Designing a minibinder for a bacterial TY-Chap domain

A methionine sits on a strand of this site, among other hydrophobic side chains and within reach of several charged ones. The target was a bacterial TY-Chap central domain-containing protein, and the binder was a 65-residue minibinder with two helices. All structures and shifts in binding here were computed, not measured.

Target: MCYQEAMNPAEIATALAIEETLGSNPAYRKVEDRLYVVKQGSAIVMINIVPWSQDKAMVRCVAQVVKGIELNGKLARQLLELNARMRFGAFAYEPVDQVVLFMHSILGGHTLDADELTTTLRDVALIADEYDDKLVELYGGQRMRDLMEEAAVERLIDLDPDSFEFETP

Starting binder: HPPTKAELKQALRDADKEQNALYKELQALKASPDRDSPATKARMDEIYWQQAELFVRAFKLREAL

Each design was built on the working design, the best so far, and compared with it. Changed residues always belong to the binder.

The first design changed Ala52 to Leu and Lys60 to Ala in helix 2. Ala52 had touched the target's Ile44, while Lys60 lay against its Leu35 and hydrogen-bonded to its Asn48. The variant showed essentially unchanged predicted binding. In a shifted pose, Leu52 also reached target Val37 and Met148, perhaps offsetting the lost hydrogen bond.

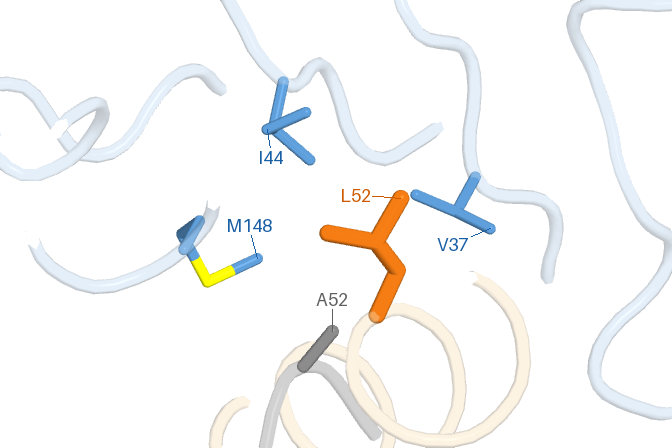
Ala52 to Leu near Val37, Ile44 and Met148, with the old side chain gray, the new one orange and target residues blue. These views use one predicted model apiece and draw its polar contacts as dashes; the text goes by what most predictions agree on, which may be fewer bonds.

Next came Phe59 to Glu, removing a helix 2 ring from the target's Met46, Val62 and Leu101. Relative to the working design, this made an equivalent binder in the model. Glu59 still touched Met46 and Leu101 despite nearing target Glu94, so the ring seemed dispensable.

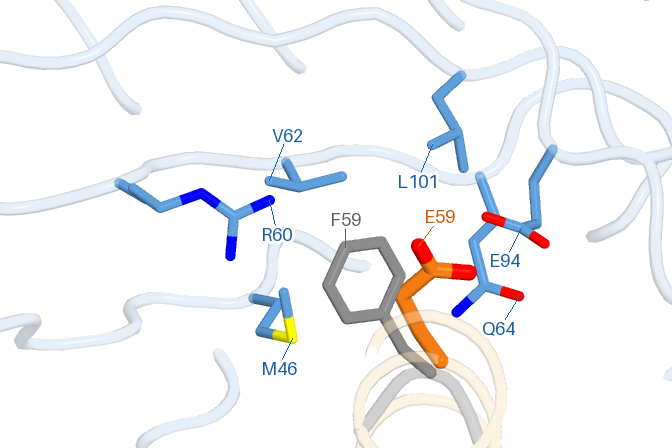
Phe59 to Glu near target Met46, Val62, Glu94 and Leu101.

Tyr23 to Glu was paired with Glu63 to Lys. Tyr23, in helix 1, had grazed target Asp146 and Leu147, and Glu63 had a salt bridge to target Arg60. With both changes, the complex was predicted to form far less readily. The pose moved, Glu23 found no lasting partner, and Lys63 sat near Arg60. Like-charge repulsion was a plausible cause, though either change could have been responsible.

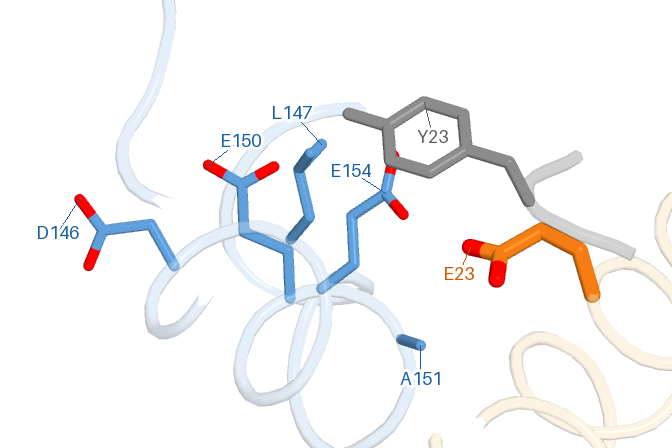
Tyr23 to Glu near target Asp146, Leu147 and Glu150.

Another design took Glu53 to Asp and Phe55 to Tyr. Glu53 had only brushed the target, whereas Phe55 rested on its Ile44, Gln64 and Met144. This variant showed similar computed binding. Asp53 touched target Val31, and Tyr55 left Ile44 but hydrogen-bonded to the backbone of target Leu147, apparently an even trade.

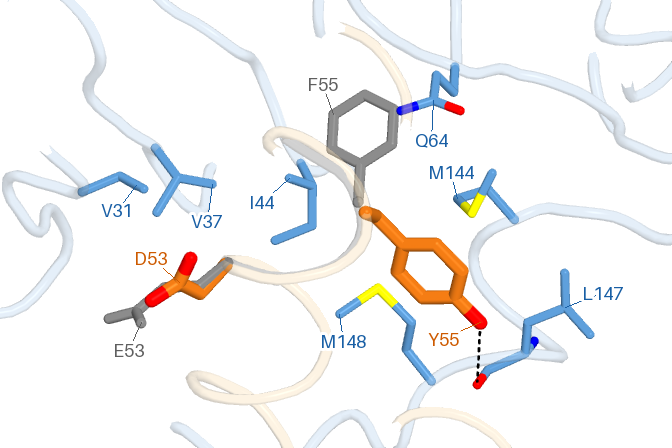
Phe55 to Tyr and Glu53 to Asp among target Val31, Ile44, Met144 and Leu147.

Glu46 to Asp shortened the salt-bridge partner of target Arg29, while Phe59 to Lys replaced the ring over target Met46. Together they made a far poorer predicted binder than the working design. No reliable pose emerged, so contacts could not explain it. A positive charge near target Arg60 may have hurt, but neither change was tested alone.

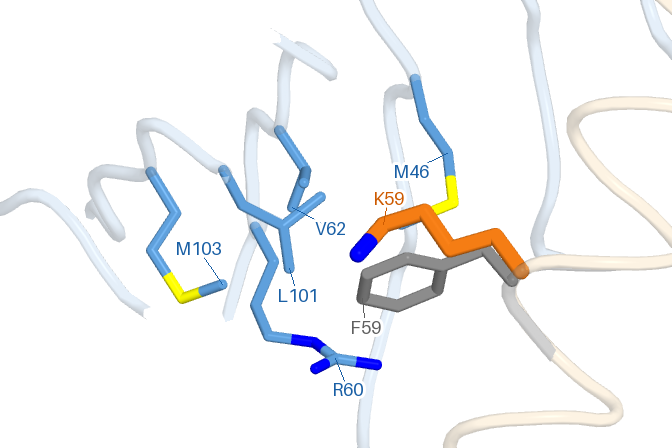
Phe59 to Lys, overlaid on the earlier pose, near target Met46, Arg60 and Val62.

Arg57 to Lys and Lys60 to Arg swapped two basic residues, which had respectively bridged to target Glu32 and hydrogen-bonded to target Asn48. After the swap, the modelled complex formed about as readily. Both bonds vanished as the pose moved, but the new residues still touched target Val31 and Leu35, suggesting that neither bond was essential.

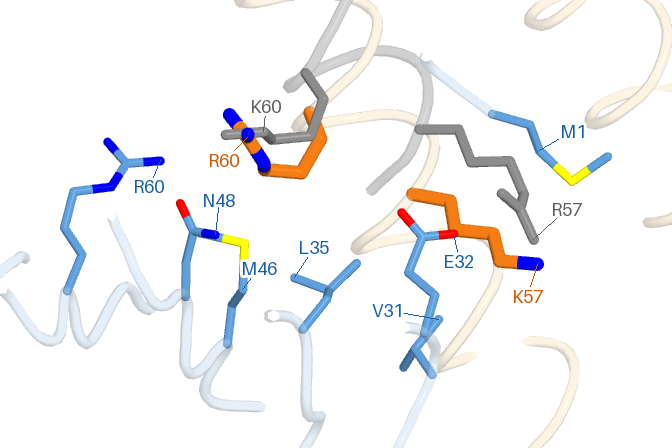
Lys60 to Arg and Arg57 to Lys near target Val31, Glu32, Leu35 and Asn48.

Gln51 to Tyr came with Arg62 to Lys, both in helix 2. Gln51 had hydrogen-bonded to the target's Leu147 backbone, and Arg62 had bridged to its Glu94 and Asp97. The variant showed comparable predicted binding. In an altered pose, Tyr51 bonded to target Gln64 and Gln142, and Lys62 kept both salt bridges, probably because it kept the charge.

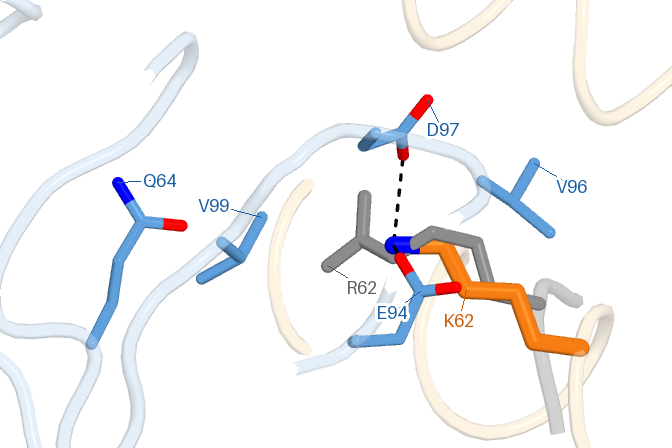
Arg62 to Lys beside target Glu94, Val96 and Asp97.

Leu26 to Ser and Phe59 to His followed. Leu26, in helix 1, had leaned on target Glu149, and Phe59 on the Met46 patch. Against the working design, the pair made a better predicted binder, and both were carried forward. Ser26 had no stable contact, His59 kept Met46 and Leu101, and binder Tyr23 settled onto target Leu147 and Met148. That repacking may have helped, but the credit could not be divided.

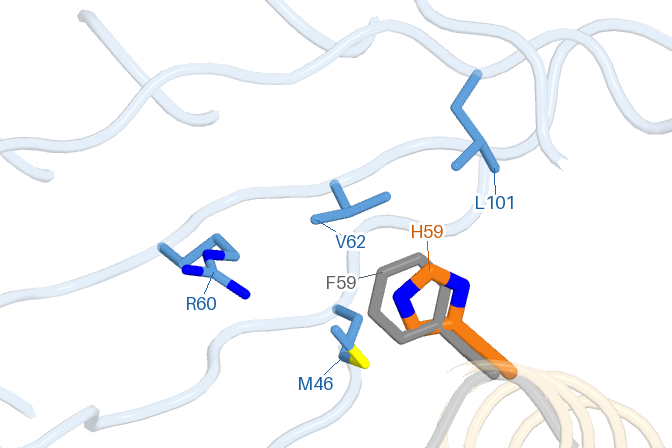
Phe59 to His near target Met46, Arg60, Val62 and Leu101.

Arg57 to Glu reversed a charge that had paired with target Glu32, on a residue also bonded to the target's Val31 backbone. Upon this change, the computed complex formed much less readily. Glu57 lost its hold on the target. Since lysine had been tolerated without the bridge, placing an acid near Glu32 was the likelier problem.

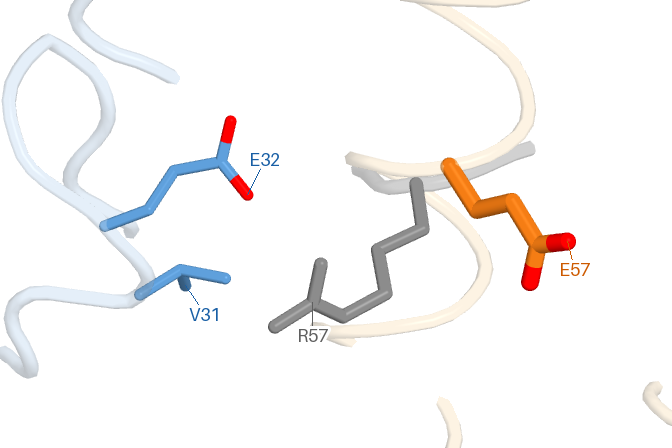
Arg57 to Glu near target Val31 and Glu32.

Gln27 to Arg altered a helix 1 residue with no regular target partner. The variant showed roughly unchanged binding in the prediction. Arg27 touched target Glu149 without forming a salt bridge, which apparently added little.

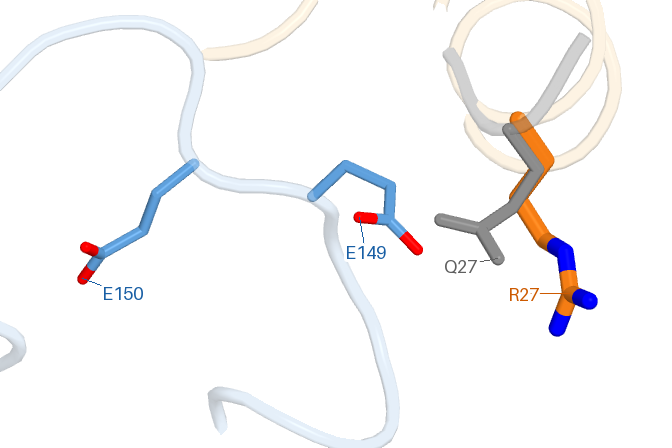
Gln27 to Arg near target Glu149 and Glu150.

Tyr23 to Phe removed a hydroxyl from a residue that hydrogen-bonded to the target's Asp146 backbone and lay on its Leu147 and Met148. Compared with the working design, this gave a better modelled binder and was kept. Phe23 packed along all of target Asp146 to Glu149. The plain ring probably fitted more snugly, with no polar group to bury.

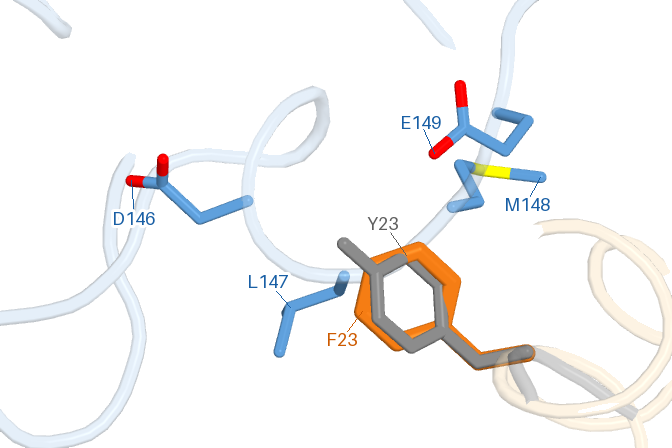
Tyr23 to Phe beside target Asp146, Leu147, Met148 and Glu149.

Gln27 to Asn was combined with Val56 to Tyr. Gln27 by then touched target Glu149, and Val56, in helix 2, sat on target Leu35, Val37 and Met46. With these changes, the complex was expected to form far less readily. Asn27 scarcely reached Glu149. Tyr56 gained hydrogen bonds to the target's backbone, but binder Phe23 lost target Asp146 and Met148, so the bulkier ring may have unseated other contacts.

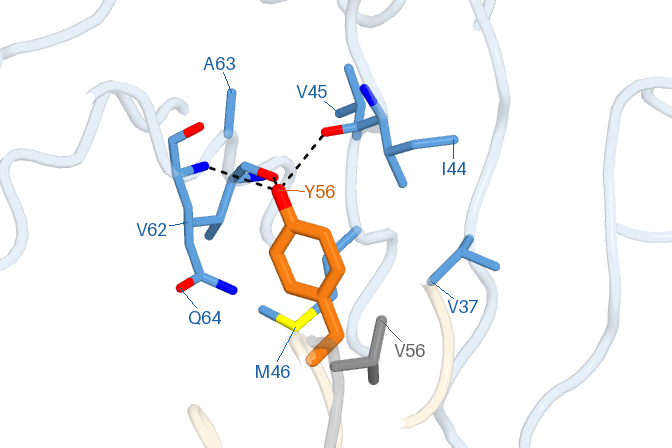
Val56 to Tyr among target Val37, Ile44, Met46 and Gln64.

His1 to Thr, at the free N-terminus, accompanied Gln51 to Leu, at the residue bonded to the target's Leu147 backbone. This variant showed sharply reduced predicted binding. Thr1 stayed free, Leu51 only touched target Met148, and helix 1 lost target Glu149. Unlike the earlier tyrosine, leucine offered no replacement hydrogen bond, a likely though unisolated cause.

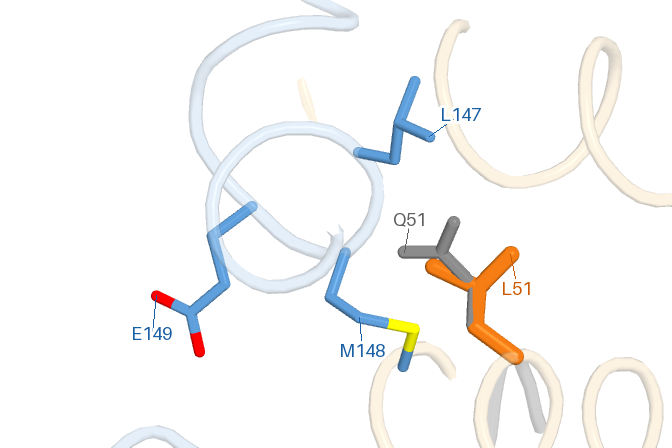
Gln51 to Leu near target Leu147, Met148 and Glu149.

Arg62 to Glu reversed the charge that bridged target Glu94 and Asp97. Relative to the working design, it made a much poorer binder in the model. Both bridges broke, Glu62 lay near Asp97 and the pose shifted. Given that lysine had been accepted, this acidic patch seemed to need a positive partner.

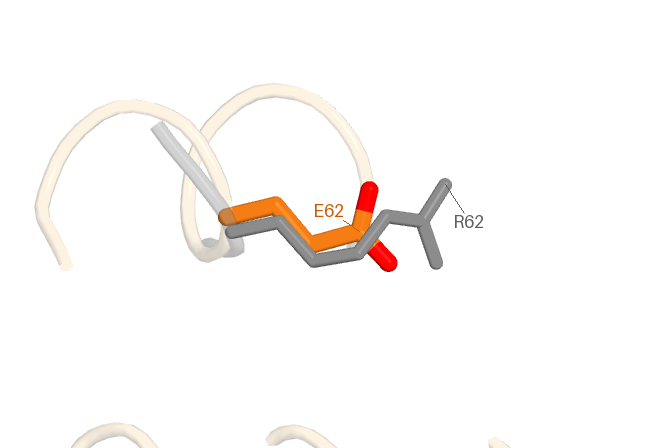
Arg62 to Glu, with the old binder overlaid on the new pose and no target residue near enough to draw.

His1 to Leu was tried with Trp49 to Glu. His1 had no steady partner, whereas Trp49, in helix 2, covered target Ala27, Tyr28, Arg29, Val37 and Lys39. Upon these changes, the predicted complex formed more readily, and both were kept. Leu1 remained free, but the binder repositioned, with Glu49 bridging to target Arg155 and binder Lys9 and Leu12 reaching target Val96. Trading the bulky ring for a charge pair may have favored this seating, although neither change was isolated.

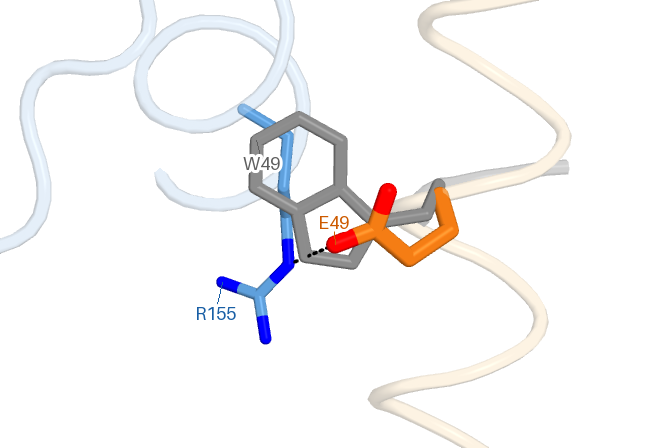
Trp49 to Glu near target Arg155, with the old binder overlaid on the new pose.

Asp16 to Lys replaced a helix 1 acid that bridged to target Lys67 and touched target Asp97. The variant showed reduced computed binding. Lys16 hydrogen-bonded to target Gln98, which apparently did not repay the lost salt bridge.

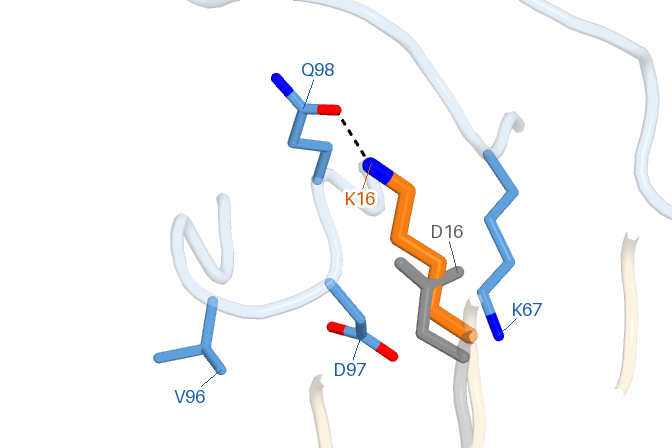
Asp16 to Lys near target Lys67, Asp97 and Gln98.

Glu63 to Tyr removed the salt-bridge partner of target Arg60. Next to the working design, it gave an equivalent predicted binder. Tyr63 packed against target Asn48 and Val50, which may have compensated.

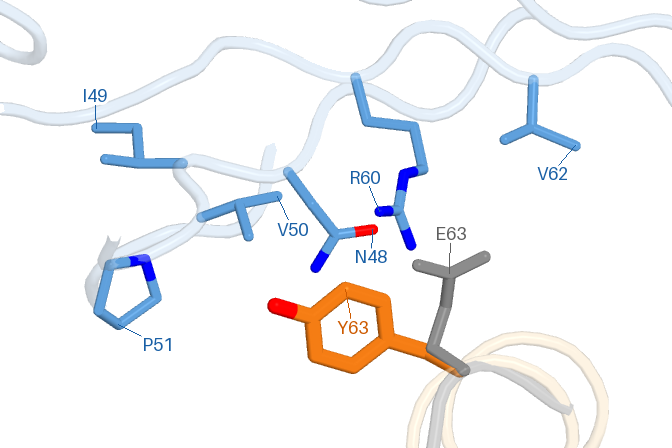
Glu63 to Tyr near target Asn48, Val50 and Arg60.

The best design overall carried His1 to Leu, Tyr23 to Phe, Leu26 to Ser, Trp49 to Glu and Phe59 to His. It was predicted to bind far better than the starting binder, with a confidently modelled interface.

Final binder: LPPTKAELKQALRDADKEQNALFKESQALKASPDRDSPATKARMDEIYEQQAELFVRAHKLREAL

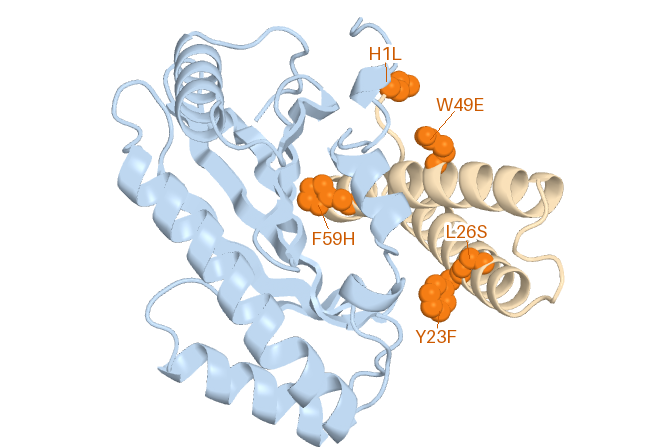
The final complex, with the target pale blue, the binder pale orange and the changed side chains as orange spheres.

The predictions favored a hydrophobic center ringed by matched charges. In the final model, binder Phe55 lay on target Ile44, Met46, Met144, Met148 and Leu156, and His59 touched Met46 while hydrogen-bonding to target Asn48. Binder Phe23, preferred over tyrosine, met target Leu147, while Tyr48 and Ala52 lay along the target helix bearing Arg155.

Around that center, the predictions favored a basic residue at binder position 62 for target Glu94 and Asp97, another at 57, and an acid at 16 for target Lys67. An acid at 49 facing target Arg155, serine at 26 and a hydrogen-bonding side chain at 51 also looked favorable, though only on evidence from paired changes. The clearest things to avoid were acids at 57 or 62 and lysine at 16. Glutamate at 23, leucine at 51, tyrosine at 56 and lysine at 59 or 63 were also suspect, each having appeared in a pair predicted to bind far worse.